A nanobody against the helical face of a DUF721 protein

This site on a bacterial DUF721 domain-containing protein posed a problem of mixed chemistry. Its helices presented valines, leucines and a tryptophan alongside a histidine, an arginine and several glutamates. A binder had to cover the greasy patches without stranding polar groups that would otherwise be content in water.

Target sequence: MARSEPKSLESLLPRVLARLAGESGKGHALAPVWEAVVGPHLARHTTPQALHGTTLVVAVTGAQWAQSLESEAASLCEQLNARLGPDTVKSLSFTFQVARR

Starting nanobody (VHH): QVQLVESGGGLVQAGGSLRLSCAASRSSISNYAIGWYRQAPGKQRELVADITSGGFKLYADSVKGRFTIARDNAKNTAYLQMNSLKPEDTAVYYCNAALPSNPDTDLWGQGTQVTVSS

A model of the two together, with the target as the first chain:
Amino acid sequence: MARSEPKSLESLLPRVLARLAGESGKGHALAPVWEAVVGPHLARHTTPQALHGTTLVVAVTGAQWAQSLESEAASLCEQLNARLGPDTVKSLSFTFQVARR
Amino acid sequence: QVQLVESGGGLVQAGGSLRLSCAASRSSISNYAIGWYRQAPGKQRELVADITSGGFKLYADSVKGRFTIARDNAKNTAYLQMNSLKPEDTAVYYCNAALPSNPDTDLWGQGTQVTVSS
Repeated sequence: MARSEPKSLESLLPRVLARLAGESGKGHALAPVWEAVVGPHLARHTTPQALHGTTLVVAVTGAQWAQSLESEAASLCEQLNARLGPDTVKSLSFTFQVARR
Repeated sequence: QVQLVESGGGLVQAGGSLRLSCAASRSSISNYAIGWYRQAPGKQRELVADITSGGFKLYADSVKGRFTIARDNAKNTAYLQMNSLKPEDTAVYYCNAALPSNPDTDLWGQGTQVTVSS
């Protein structure tokens, strides 16, 4: 009975997404991993844009979201790395984006 | 079709505490993220606290250290413990249940009033 297959493919997808995000302009590829960690409520106001080295750049629609995320940064990085691979994200950086219409 | 009912609101003096409950029926909320929103008169609805299906918690800065969100999936219920209440916390509080990929299917309770007198 194969109880561990085919988990290796699912384990590799987030790491492929992390590599793509590290190549400039590919941060959108991390959106599913981001939403899985922060949940649908917060994901509506936050968007992963890029992974520069170990810094994940996140666009937010308001300063309150950056403040909230920063206060939980250690936990967020830990949970992101559980999916993306160890030591993938060590810090968050924020950019501000006007709410879309 | 999950139904959400909030309870536990009321009138309390500043510095007091209240515990809100969000009871779900018909289906399990274990796969939902549960958010508490509040809306004061003349203001936009704001997210106050959020707990994911995996247990990650987030709070608005205005309530951090005073409010605690929790879930008990076995009782199909989420809670918001509100301590050190301030008059600025006066609002109708709503429970919201959401799935990751479909915001148009969010479930809302009818709300429970919290009034904090000075």

Positions were numbered sequentially along each chain, not by an antibody scheme. Every structure and binding outcome here came from prediction, not measurement. A script chose the mutations, and each mutant was made from and compared with the reference, meaning the best design up to that point.

D106G changed a CDR3 aspartate that formed a salt bridge with target R44. Logged predicted affinity for the target: sharply worsened. The mutant could not be placed on the target with confidence. Glycine removed the negative charge and added backbone freedom, either of which could have unsettled this part of the interface.

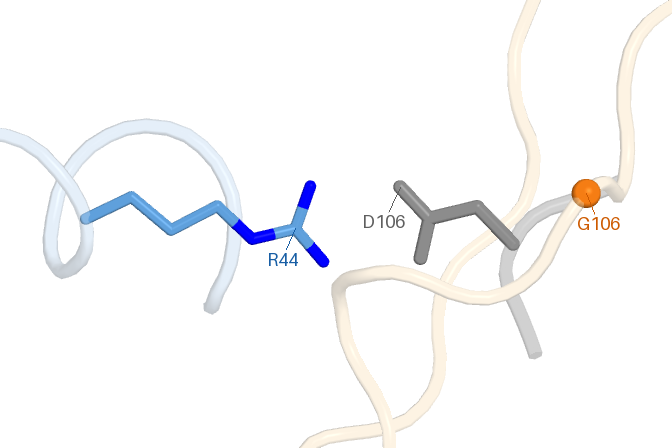
D106G laid onto the earlier design's pose near target R44, with the old side chain in gray, the new one in orange and target residues in blue. Dashes in these pictures mark polar contacts in a single prediction; some don't hold up in repeat predictions, and the text doesn't count them.

I34E altered a CDR1 isoleucine that only grazed target H41. Against the target, the I34E form was predicted to perform worse than the reference, and no reliable pose emerged. So slight a contact hardly explained this. The side chain at this position usually points into a nanobody's core, where a charge would be costly.

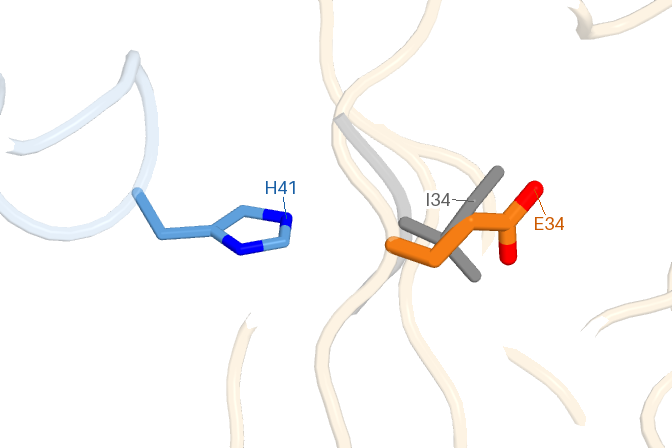
The I34E mutation beside target H41.

G35V added a side chain to the next CDR1 residue, which also lay at the very edge of contact with target H41. After G35V, the binder was expected to hold the target more loosely than the reference did. Its placement was uncertain. A branched valine may have taken up room that the histidine needed.

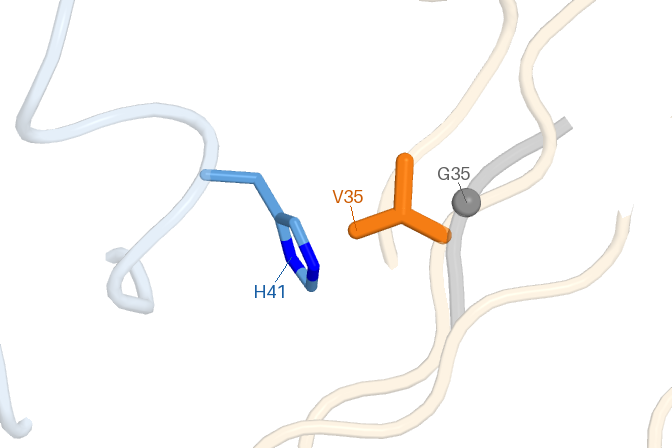
The G35V mutation beside target H41.

N96Q lengthened a CDR3 asparagine that lay against target H41 and hydrogen-bonded to it. Logged computed affinity: much worsened. No dependable binding geometry was found. Glutamine kept the amide but carried it one carbon farther out, which suggested that reach mattered here as well as polarity.

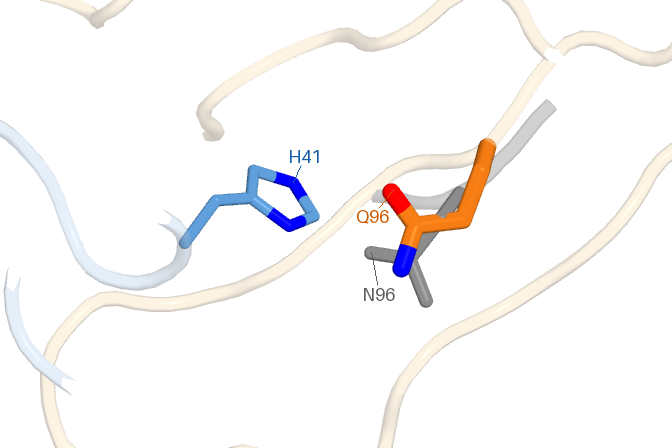
The N96Q mutation with target H41.

I34S returned to the isoleucine that brushed target H41. The I34S form performed far worse than the reference in the prediction, with no trustworthy pose. Both a charged and a small polar replacement had now lost ground, consistent with a need for hydrophobic bulk to support the nanobody's own fold.

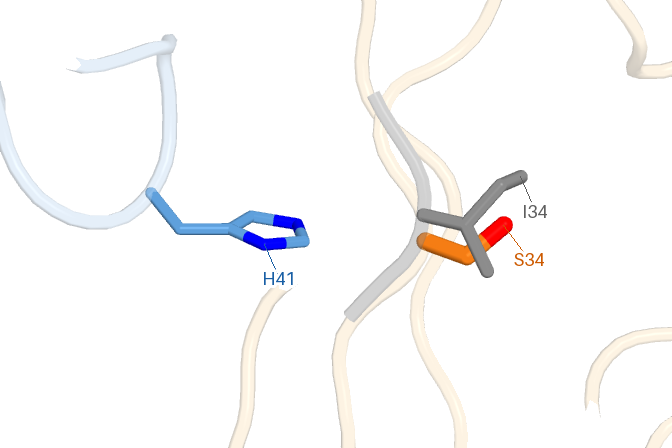
The I34S mutation beside target H41.

L58E replaced a CDR2 leucine that rested against target L42, S68 and E72. After L58E, the modelled hold on the target was much looser than the reference's, and the complex was poorly defined. A carboxylate would have made a poor partner for target L42 and might also have been repelled by target E72.

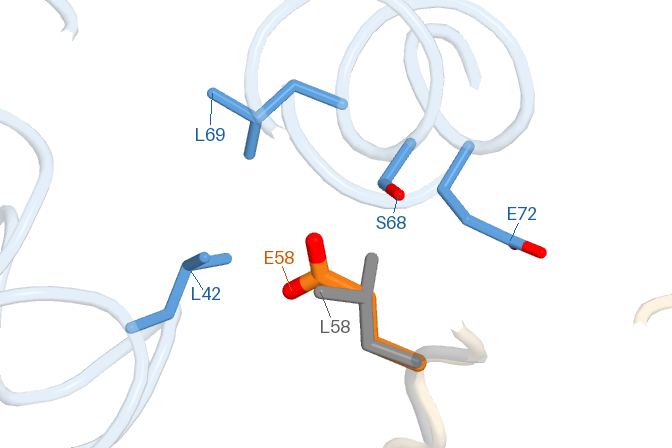
L58E laid onto the earlier design's pose among target L42, S68, L69 and E72.

D106Y put an aromatic ring in place of the aspartate paired with target R44. Logged predicted affinity: greatly worsened. The mutant had no convincing placement. Tyrosine can stack against arginine, but a large neutral ring apparently could not stand in for a compact anion here.

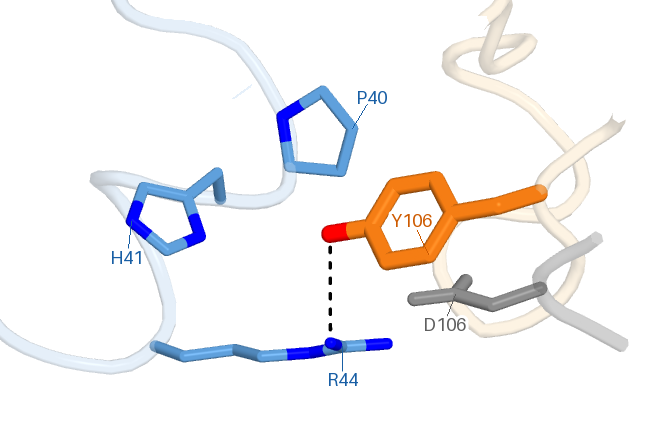
The D106Y mutation with target P40, H41 and R44.

P100N changed a CDR3 proline that leaned on target E35. Against the target, the P100N form was computed to perform better than the reference. The backbone of N100 now hydrogen-bonded to target R44, as did the backbone of its binder neighbor S101. Removing the proline ring may have let the loop turn toward the arginine, with a polar side chain suiting the surroundings. P100N was carried forward as the new reference.

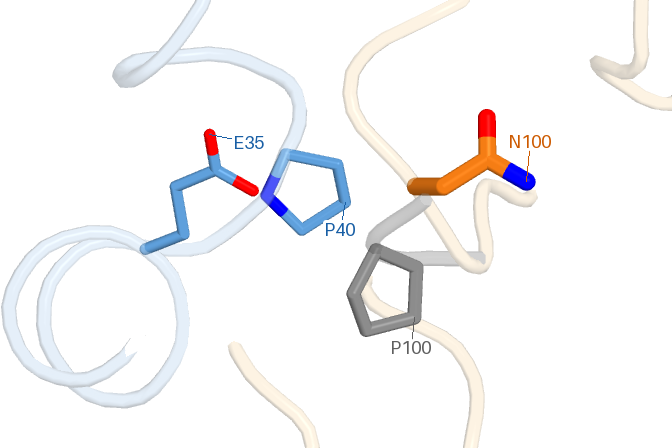
The P100N mutation near target E35 and P40.

A98V enlarged a CDR3 alanine nestled against target P40 and H41. After A98V, the binder was predicted to hold on far more loosely than the reference. No pose could be trusted. The likeliest reading was that alanine already filled the space, and two more methyl groups crowded the target's rings.

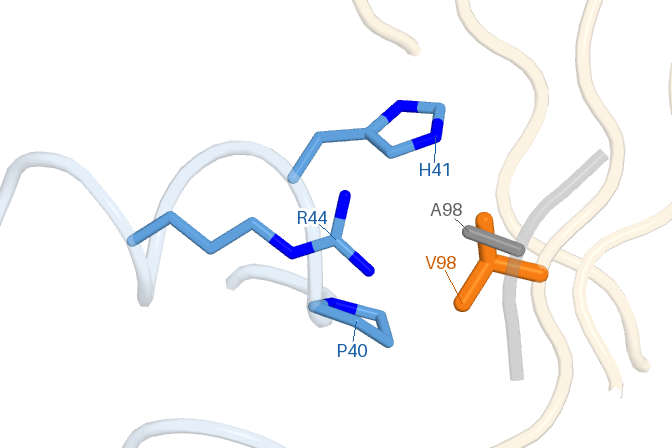
The A98V mutation with target P40, H41 and R44.

L58R placed a positive charge at the CDR2 leucine, which in this reference touched target L42, S68 and L69. Logged modelled affinity: sharply worsened. The binding mode was left unresolved. With either sign of charge faring badly, the probable cost was the loss of a nonpolar partner for the target's leucines.

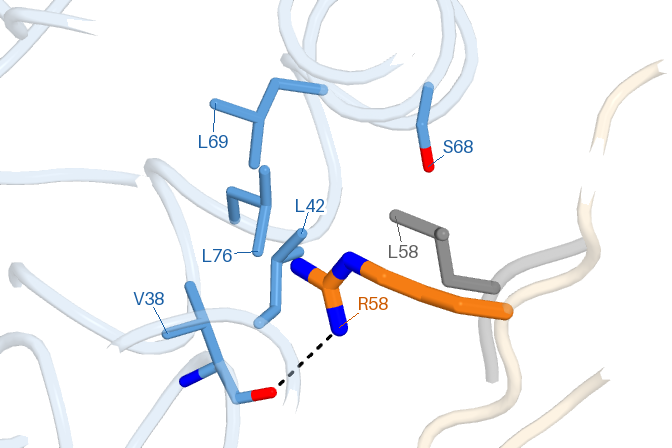
The L58R mutation among target V38, L42, S68, L69 and L76.

D106Q exchanged the acid bridging to target R44 for a longer, neutral amide. The D106Q form was expected to perform far worse than the reference, and it lacked a credible pose. Glutamine could still accept hydrogen bonds, so polarity alone seemed insufficient at this position.

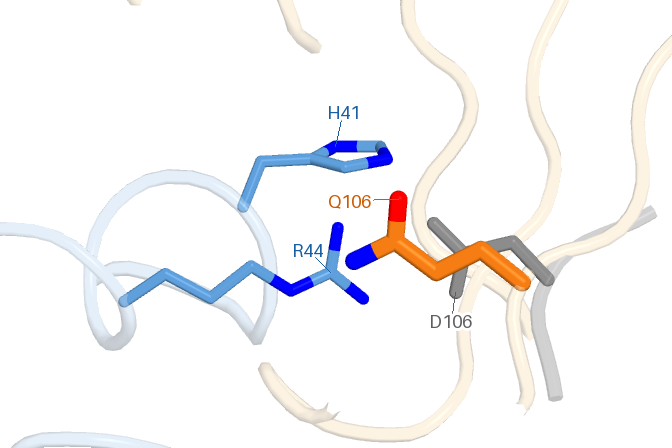
D106Q laid onto the earlier design's pose near target H41 and R44.

N96I made a hydrocarbon of the asparagine that touched and hydrogen-bonded to target H41. After N96I, the computed grip was much weaker than the reference's. The prediction did not settle on a reliable complex. Isoleucine offered no side-chain hydrogen bond, and its branching may have crowded the histidine.

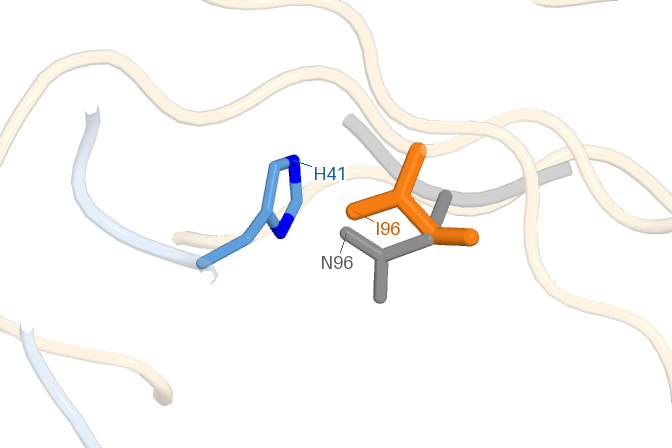
The N96I mutation with target H41.

T52N changed a CDR2 threonine that sat against target V38. Logged predicted affinity: improved. N52 hydrogen-bonded to the backbone of target V37. Elsewhere, binder L58 and A60 gained contact with target W65, and binder D61 made a backbone-to-backbone hydrogen bond with target Q64, while binder D50 lost contact with target L42. The amide probably reached a backbone group that threonine could not, and the wider changes suggested that the nanobody had settled a little differently. T52N joined P100N in the reference.

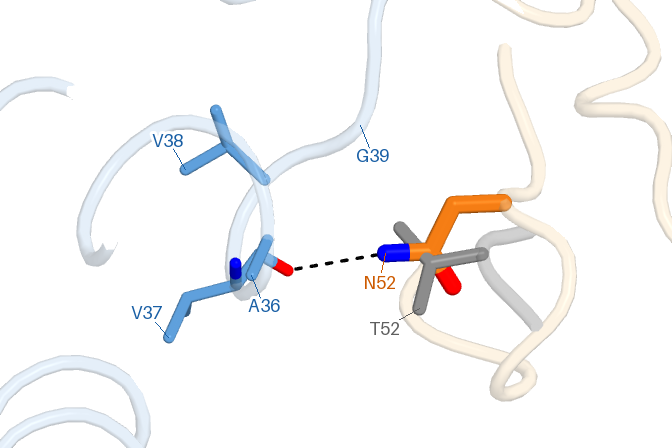
The T52N mutation beside target A36, V37, V38 and G39.

D106E kept the charge that paired with target R44 but extended it by one carbon. Against the target, the D106E form was modelled as performing far worse than the reference, with no secure placement. Charge alone was therefore not enough either. Taken together, the four replacements pointed to a need for a carboxylate at aspartate's particular reach.

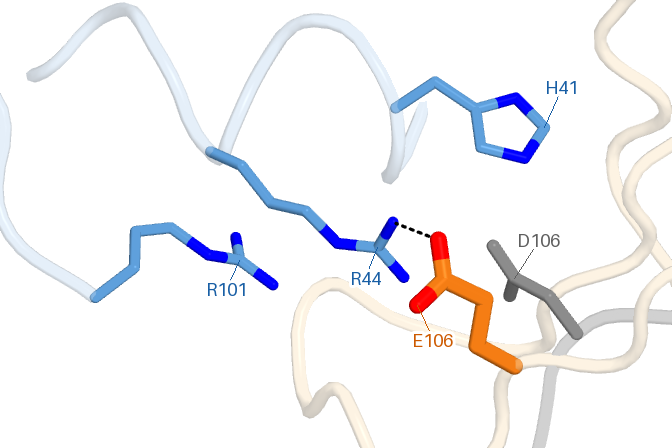
The D106E mutation with H41, R44 and R101 of the target.

D50E lengthened the CDR2 aspartate that pressed against target H41 and hydrogen-bonded to it. After D50E, the binder was expected to hold on much more loosely than the reference. Its position on the target was uncertain. As with N96Q, the functional group survived but sat farther out, and the space around the histidine apparently could not absorb the extra length.

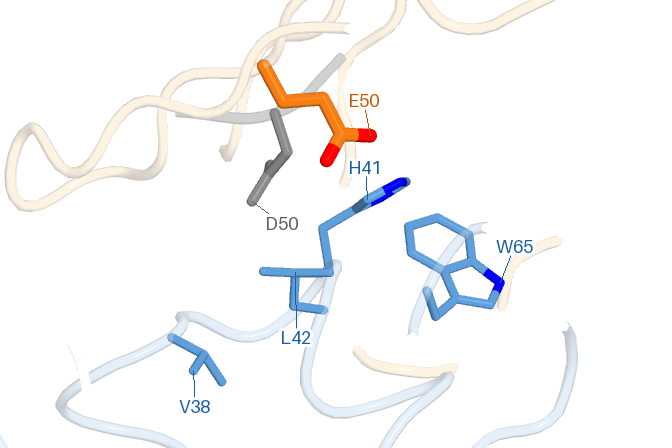
The D50E mutation with target V38, H41, L42 and W65.

N96P substituted proline for the asparagine that contacted target H41 and shared a hydrogen bond with it. Logged computed affinity: worsened. P96 still touched the histidine and hydrogen-bonded to it through the backbone. The backbones of binder A33 and G35 and the side chain of Y37 also gained hydrogen bonds to target H41, while the one from binder D50 was lost. The new bonds apparently did not make up for those from the N96 and D50 side chains. Proline's compactness may explain why it cost less than glutamine or isoleucine.

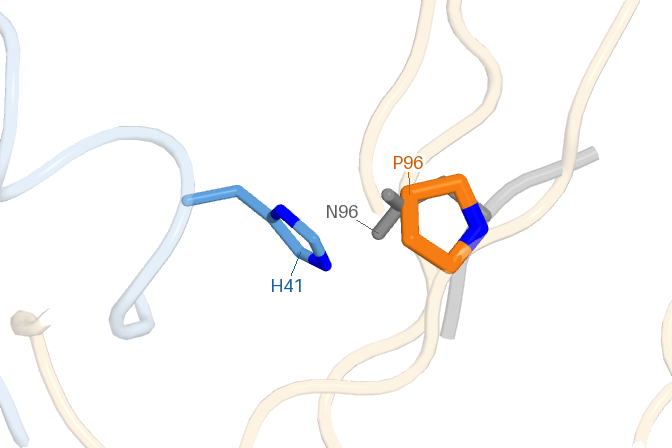
The N96P mutation with target H41.

N100I replaced the CDR3 asparagine whose backbone hydrogen-bonded to target R44. The I100 form was predicted to perform far worse than the reference. That backbone bond remained, but binder A60 and D61 lost contact with target W65, and D61 lost its backbone bond to target Q64. The local contacts did not explain so large a drop. A branched, greasy side chain may have altered the loop and tilted the nanobody, so simply removing proline was unlikely to be the whole benefit of P100N.

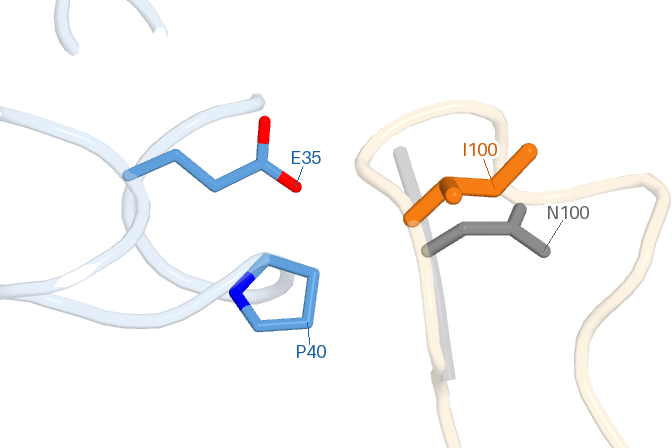
The N100I mutation near target E35 and P40.

S101Y enlarged the adjacent CDR3 serine, whose backbone also bonded to target R44. After S101Y, the modelled hold was looser than the reference's. Y101 kept that bond and laid its ring against target A43 and R44. However, binder A60 parted from target W65, and binder D61 lost both its packing and its backbone bond with target Q64. The ring seemed to gain local contact at the expense of the framework's fit.

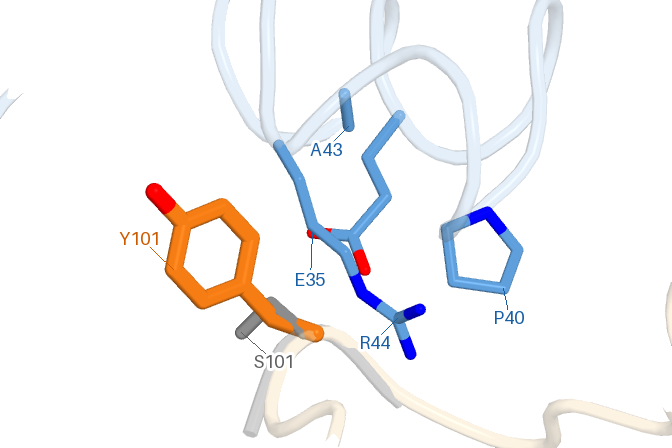
The S101Y mutation with target E35, P40, A43 and R44.

S101N put an amide on the same serine position, where the backbone met target R44. Logged predicted affinity: roughly maintained. N101 preserved the backbone bond and added a hydrogen bond to target E35. An exposed bond of this kind may do little more than replace one to water. The position appeared to tolerate a modest polar side chain, and the reference kept its serine.

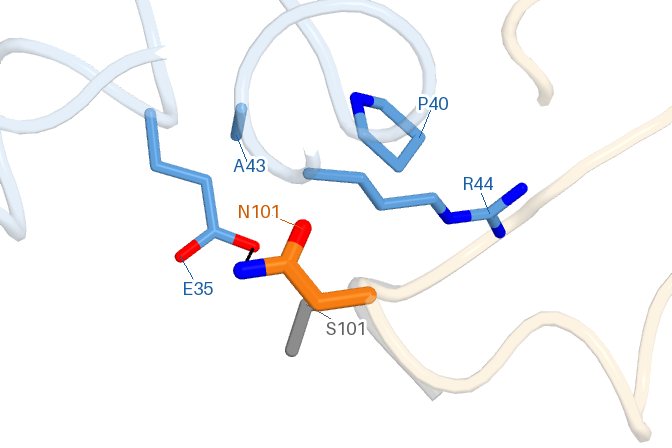
The S101N mutation with target E35, P40, A43 and R44.

The best design overall was T52N+P100N. Its predicted binding was far better than that of the starting nanobody, although confidence in its modelled interface was only moderate.

Final sequence: QVQLVESGGGLVQAGGSLRLSCAASRSSISNYAIGWYRQAPGKQRELVADINSGGFKLYADSVKGRFTIARDNAKNTAYLQMNSLKPEDTAVYYCNAALNSNPDTDLWGQGTQVTVSS

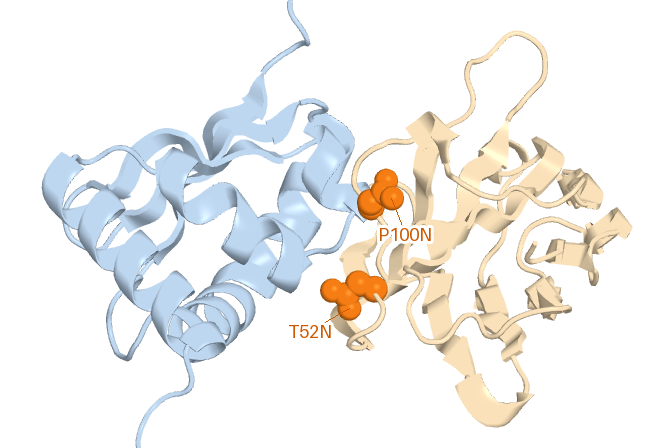
The whole final complex, with the target in pale blue, the binder in pale orange and the side chains that differ from the start as orange spheres.

For this target, the predictions favored a close fit around its H41 and R44. The histidine was best served by the short polar side chains of binder D50 and N96, with a small A98 and a glycine at 35 leaving it room. The arginine called for aspartate at binder 106, supported by backbone hydrogen bonds from 100 and 101. Asparagine was the best residue tried at 100, and either serine or asparagine suited 101.

Across the rest of the site, the predictions favored asparagine at binder 52 to reach the backbone of target V37, and leucine at 58 to cover target L42, W65 and L69. Binder F56 and L47 supplied further nonpolar contact but were never varied. Neither were A60 and D61, whose contacts around target Q64 and W65 appeared with one improvement and receded in two setbacks. The changes to avoid were longer side chains at binder 50, 96 and 106, added bulk at 35 and 98, charge at 58, polar residues at 34, and large hydrophobic ones at 100 and 101.